Interviewer: The target is a MoaD/ThiS family protein from unclassified Spirochaetota: MRMNISVRIKFFSGIDKELKLNNYNPTTGITMDIPSGKRLKWTLKTAGMKTFSNYAFFRNGERIGLWAKLRDGDEVSCLKPSGGG

The starting minibinder is: MEALIKGFLGSPNSDRKKSFLEFARRMFKRLGKSEESFEKFAKELVKLYKKYKKNSSRKEIFKEYRKLVKKFLGKKSIPYKFSGSLFGDVFN

Predicted complex (target, then binder):
């Protein structure tokens, strides 16, 4: 079992600005080394997110929930439903 | 890399356009589609962006964008289902 894993979170549709993530780079996303076995919600909170309810999360084309365990090399995409469009 | 794509990636918000293209490439790979198919999609997307910049209405461009995404990735794909919110990453 590895102690840490590397994961990446990417935000689309200006979600980073809604969350006031001032250092966000869309090219790289937020790259994190986290303890093995951590779930998506813990990881998002550690990245600075305070609210989750209006977003959908995807890994490898699959919708995942906040309690999904992350794996080394995972890239999670944060999208929001088409609202106001 | 064609001059067409260079112009698109050199325009304002290039980082978000790159992020969108990387997301789309991943979706092509997961659907078992070739790199050539992704490149064709990317070229058509850039042509649509240039059409938008030359005074086409945003509403009309959005319809064309959705048709393009549906053509290459299908109506059940994540980029199509979330097309309304993803549109702004490409067409600002």
């Amino acid at each position: 079992m590895r102690m840490n894993i590397s994961v990446r979170i990417k935000f689309f549709s200006g979600i980073d600005k809604e969350l006031k993530l001032n250092n966000y780079n869309p090219t790289t996303g937020i790259t994190m080394d986290i303890p093995s076995g951590k779930r998506l919600k813990w990881t998002l909170k550690t990245a600075g997110m305070k609210t989750f309810s209006n977003y959908a999360f995807f890994r490898n084309g699959e919708r995942i929930g906040l309690w999904a365990k992350l794996r080394d090399g995972d890239e999670v995409s944060c999208l929001k439903p088409s609202g106001g469009g | 890399m064609e001059a067409l794509i260079k112009g698109f990636l050199g325009s304002p918000n290039s980082d978000r356009k790159k992020s969108f293209l990387e997301f789309a490439r991943r979706m092509f790979k997961r659907l078992g589609k070739s790199e050539e198919s992704f490149e064709k999609f990317a070229k058509e997307l850039v042509k649509l962006y240039k059409k938008y910049k030359k005074n086409s209405s945003r509403k009309e461009i959005f319809k064309e964008y959705r048709k393009l995404v549906k053509k290459f990735l299908g109506k059940k794909s994540i980029p199509y289902k979330f097309s309304g919110s993803l549109f702004g990453d490409v067409f600002n």

Designer: All structures and binding outcomes here are predicted from modelled complexes, not measured.

Interviewer: Does editing the binder with R16K+F23Y+R30Y+L86R damage the interface?

Designer: Yes, predicted binding suffers badly, and no reliable pose emerges. Binder F23 and L86 originally share target F12 and L79, an oily patch that probably resists a hydroxyl or a charge.

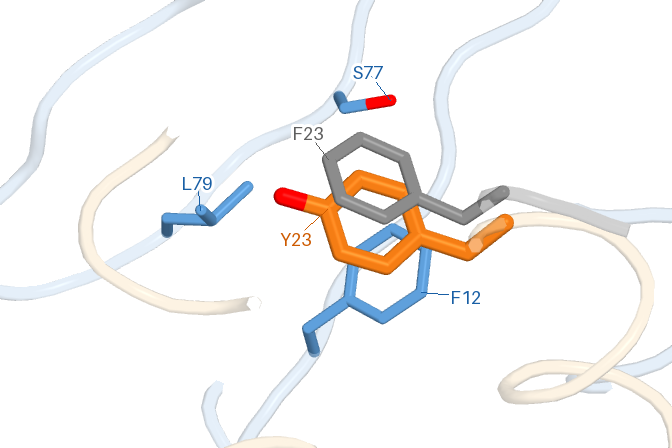
F23Y overlaid on the earlier pose near target F12, S77 and L79, with the old side chain gray, the new orange and the target blue. Only one of the repeated predictions is pictured each time, with dashes for its possible hydrogen bonds; only those that persist from model to model count as bonds in the text.

Interviewer: Does R30Y+S83H+S85L strengthen, weaken or preserve binding?

Designer: Roughly preserves it, by this estimate. Y30 trades a hydrogen bond to target N60 for packing on G61 and E62. L85 trades bonds to target S13 and K80 for packing on L79 and P81, perhaps an even exchange. We keep the start.

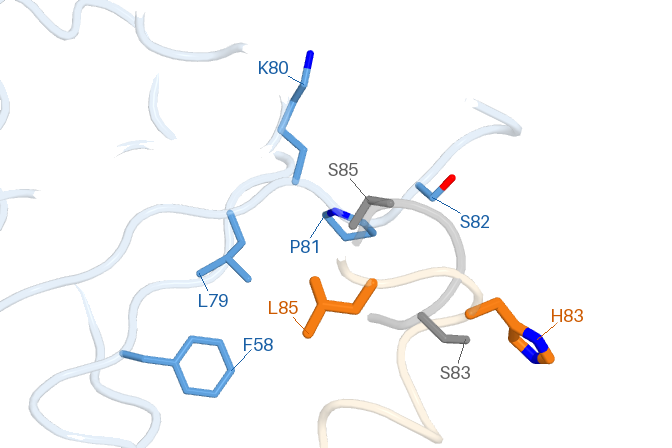
S85L and S83H near target L79, P81 and S82, with the old binder overlaid on the new pose.

Interviewer: How does binding shift, if at all, with S19F+F82I?

Designer: Sharply downward in the prediction, leaving the pose uncertain. Binder F82 spans target A56, F58 and L79 through P81, which isoleucine may be too short to cover. F19 could also crowd target P26.

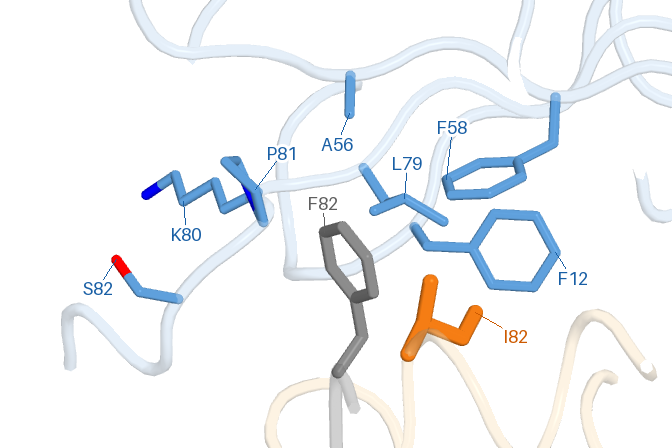
F82I near target A56, F58, L79 and P81.

Interviewer: Does R30L+K81Y+D89L hurt?

Designer: Yes, binding likely falls steeply, with no dependable placement. Binder R30 and D89 hydrogen-bond to the target backbone at N60 and S13, which leucine side chains cannot do.

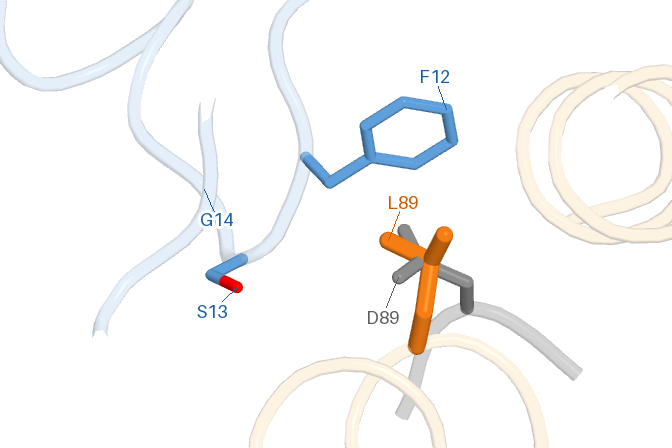
D89L near target F12, S13 and G14.

Interviewer: What is your estimate for S19K+F23I+R30N+F82E?

Designer: Much weaker predicted binding, and no convincing complex. Both contacting phenylalanines go, and glutamate would bring charge to the hydrophobic surface around target F58 and L79.

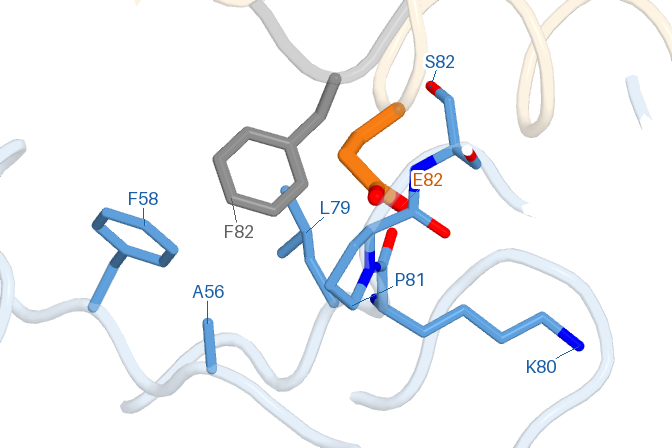
F82E overlaid on the earlier pose near target A56, F58 and L79.

Interviewer: Which way does S19N+L86M move binding?

Designer: It hardly moves in the model. M86 preserves the greasy contact with target F12 and L79. N19 still bonds to target P26 and also reaches K10 and F12, without evident benefit. Neither edit stays.

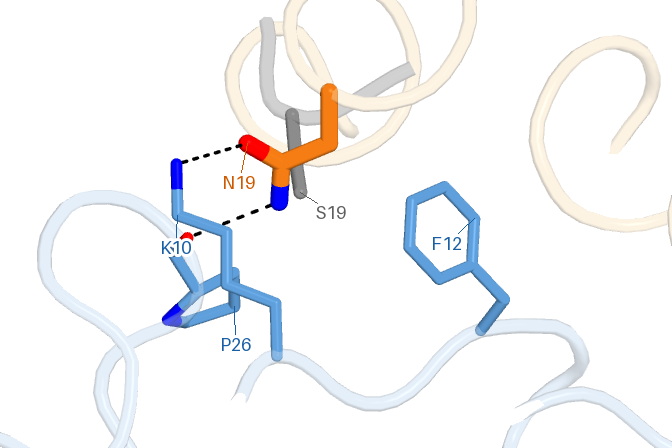
S19N near target K10, F12 and P26.

Interviewer: Is S19G+F23V+R30K+D89E damaging?

Designer: Yes, severely, by prediction, and the pose is unresolved. Valine probably cannot replace binder F23's broad contact with target F12, S77 and L79, while glycine may loosen the helix.

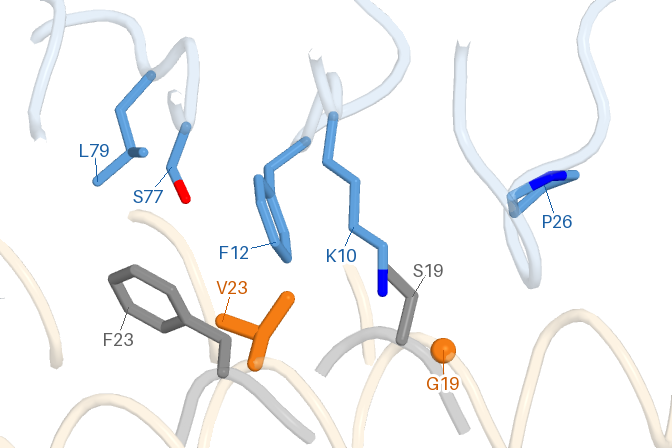
F23V and S19G overlaid on the earlier pose near target F12, P26 and L79.

Interviewer: Stronger, weaker or unchanged with D15M+F82W?

Designer: Weaker, by this estimate. M15 loses the hydrogen bond to target T27. W82 reaches target R63 but leaves K80, and binder F23 slips off target L79, suggesting the larger ring disturbs the fit.

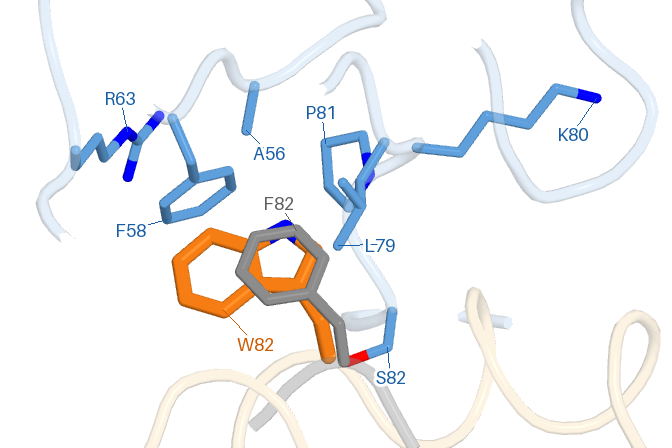
F82W near target F58, R63, L79 and K80.

Interviewer: How does binding respond to S19G+F23A+S85P+L86Q?

Designer: It is predicted to plunge, with no trustworthy arrangement. A23 and Q86 strip hydrophobic cover from target F12 and L79, and proline lacks both of the groups serine can donate hydrogen bonds with.

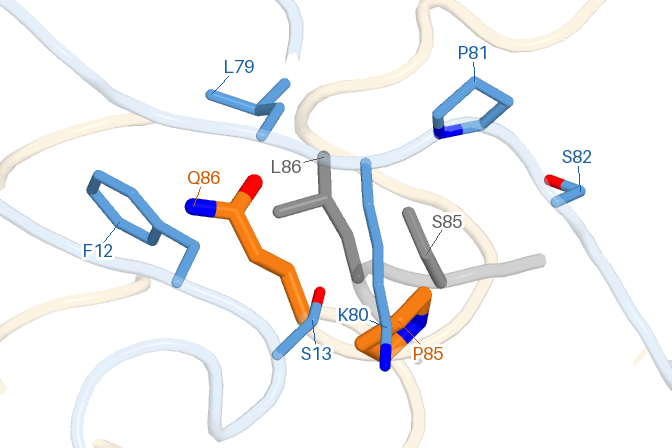
L86Q and S85P overlaid on the earlier pose near target F12, S13 and L79.

Interviewer: Does R16M+G84S+S85T harm the interface?

Designer: Yes, binding likely suffers greatly. M16 packs on target F12 and P26 but forfeits the salt bridge to D16. Binder positions 84 and 85 also lose their backbone bonds to target S82 and S13. Any of these losses could matter.

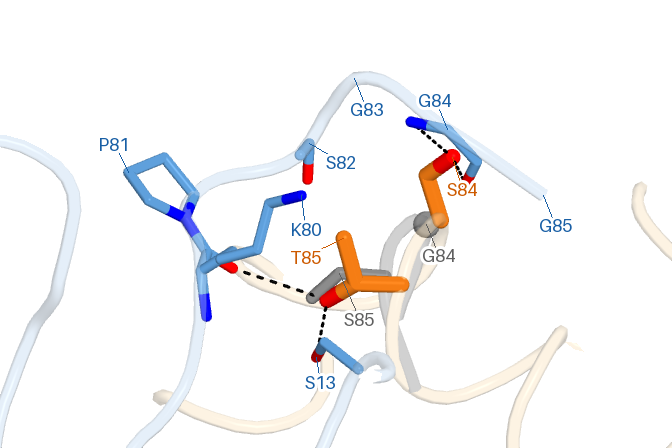
S85T and G84S near target S13, K80 and S82.

Interviewer: Does S19A+R26I strengthen, weaken or preserve binding?

Designer: Strengthens it greatly, by this estimate. A19 gives up a hydrogen bond to target P26 and nestles against both P26 and F12. I26 abandons the salt bridge to target E75 and rests on N60. Both suit a helix and may favor close nonpolar packing, though their contributions cannot be separated. This becomes the best design so far.

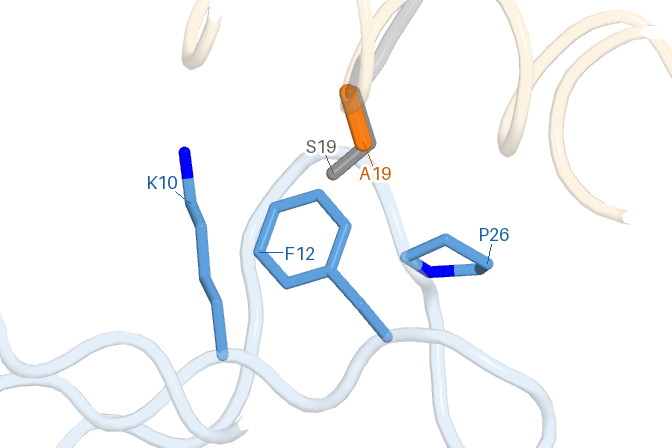
S19A near target K10, F12 and P26.

Interviewer: From there, how does G10K+D15G+F20Y+S83A shift binding?

Designer: It stays about level in the prediction. G15 only grazes target P26 and T27, A83 loses the backbone bond to target S82, Y20 skims F12, and binder K10 makes no lasting contact. These look like forgiving positions. The edits are dropped.

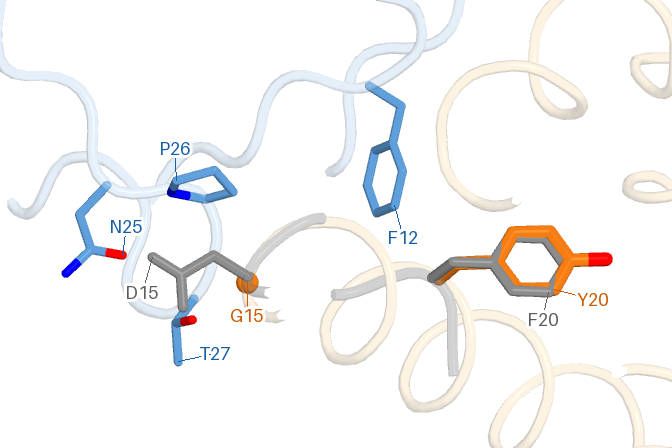
D15G and F20Y near target F12, P26 and T27.

Interviewer: Does D15P+F23P+R30M+K81I damage binding?

Designer: Yes, heavily in the model, which finds no credible pose. P23 removes the aromatic ring and probably kinks the helix. M30 cannot form the salt bridge that binder R30 now makes with target E62.

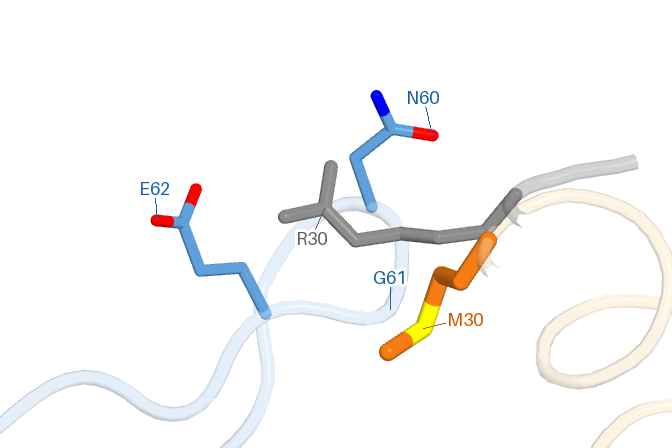
R30M overlaid on the earlier pose near target N60, G61 and E62.

Interviewer: Your estimate for D15M+R16I+G84L?

Designer: Far weaker predicted binding, without a settled pose. Isoleucine cannot pair with target D16, and leucine may crowd the backbone contact at target S82. As in round ten, binder R16 and G84 change together, so either could be responsible.

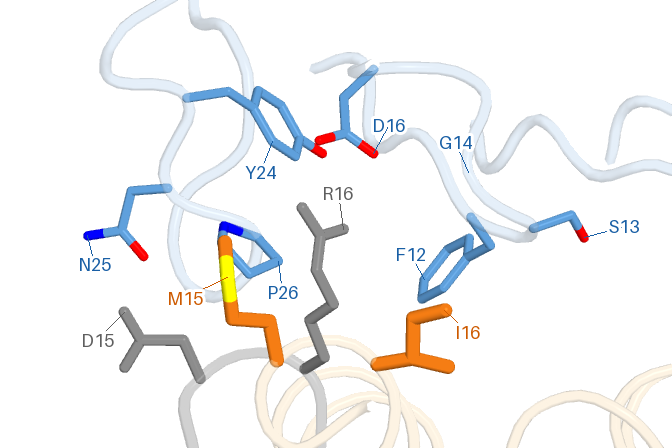
D15M and R16I near target D16 and P26.

Interviewer: Where does A19D+K81E+F82Y+L86F take binding?

Designer: Far downward, by prediction. Y82 and F86 keep their target partners, and D19 even gains a salt bridge to target K10. However, D19 leaves target P26 and binder F23 loses target F12. Charge or bulk beside that ring may spoil the packing.

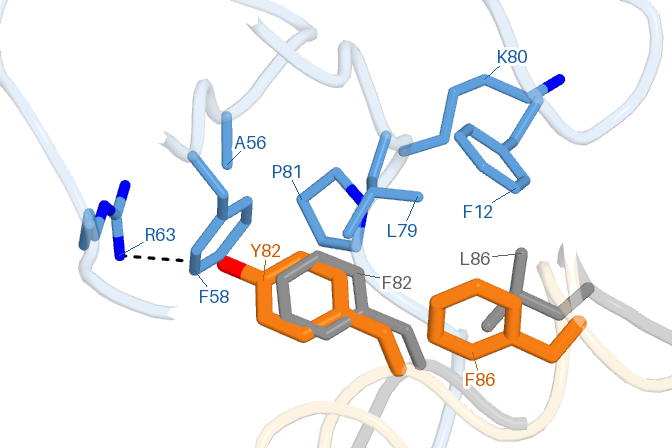
F82Y and L86F near target F12, F58 and L79.

Interviewer: Does D15P+E22D+V69I hurt?

Designer: No, it likely benefits binding. P15 still packs on target P26 and adds a backbone hydrogen bond to T27, perhaps by steadying the local geometry. D22 loses the salt bridge to target K10, and I69 has no steady target contact. All three carry forward into the best design so far.

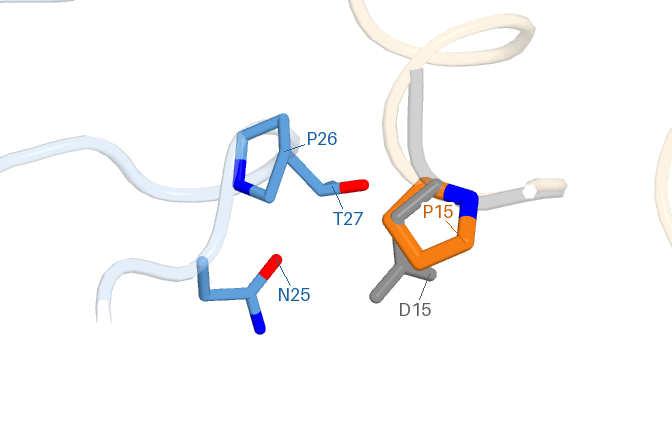
D15P near target N25, P26 and T27.

Interviewer: Stronger, weaker or unchanged with A3P+F20Y+V46A+N55G?

Designer: Stronger, by this estimate, so all four stay. Y20 only brushes target F12, and the others make no lasting target contact. Binder D89 regains packing on target F12, but the contacts do not really explain the gain.

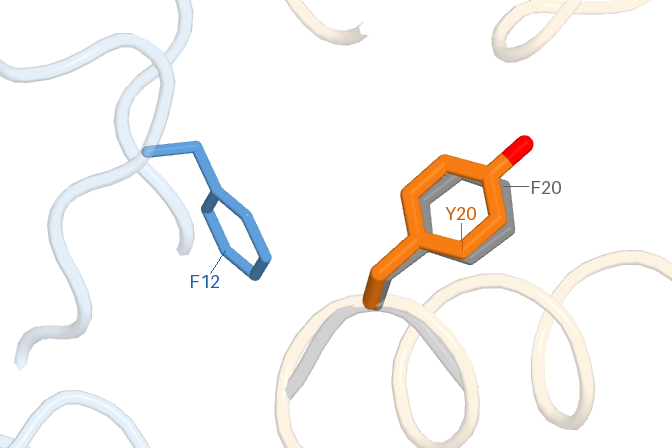
F20Y near target F12.

Interviewer: How does binding shift with R16H+F23L+I78V+D89N?

Designer: Steeply downward in the prediction, with no assured pose. Histidine probably weakens the pairing with target D16, while L23 and V78 offer less surface to target F12 and F58. The edits are discarded.

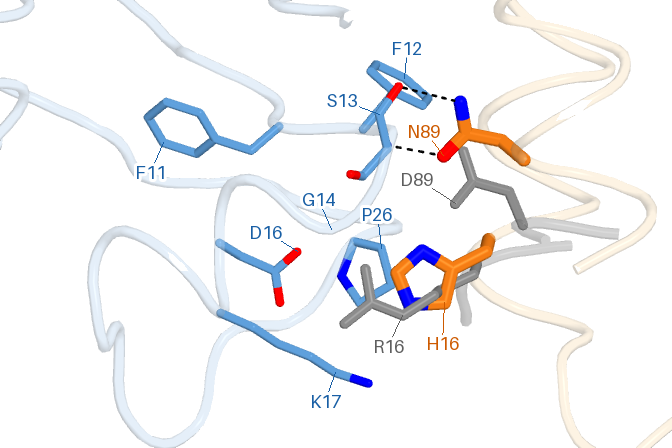
D89N and R16H near target F12, S13 and D16.

Interviewer: Which design is best overall?

Designer: The one from round seventeen, predicted to bind far better than the start. It carries A3P+D15P+S19A+F20Y+E22D+R26I+V46A+N55G+V69I: MEPLIKGFLGSPNSPRKKAYLDFARIMFKRLGKSEESFEKFAKELAKLYKKYKKGSSRKEIFKEYRKLIKKFLGKKSIPYKFSGSLFGDVFN

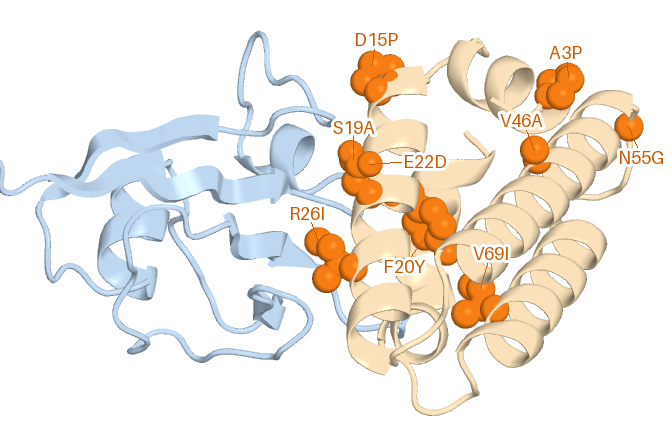
The final complex, with the target pale blue, the binder pale orange and changed side chains as orange spheres.

Interviewer: What does this target want from a binder?

Designer: The predictions favor hydrophobic cover over target F12, F58 and L79, supplied by binder F23, I78, F82 and L86, with methionine tolerated at 86. Nearby, they favor a small A19, a nonpolar I26, and P15 against target P26.

Around that core, they favor binder R16 paired with target D16, and R30 with target E62. Binder S85 and D89 hydrogen-bond to target S13, and the backbone from binder K81 through G84 bonds to target S82. Salt bridges to target K10 and E75 appear dispensable.

The predictions argue against replacing either core phenylalanine, putting charge on the hydrophobic patch, or losing R16 and G84. Since every round combines edits, these preferences are inferences about individual positions.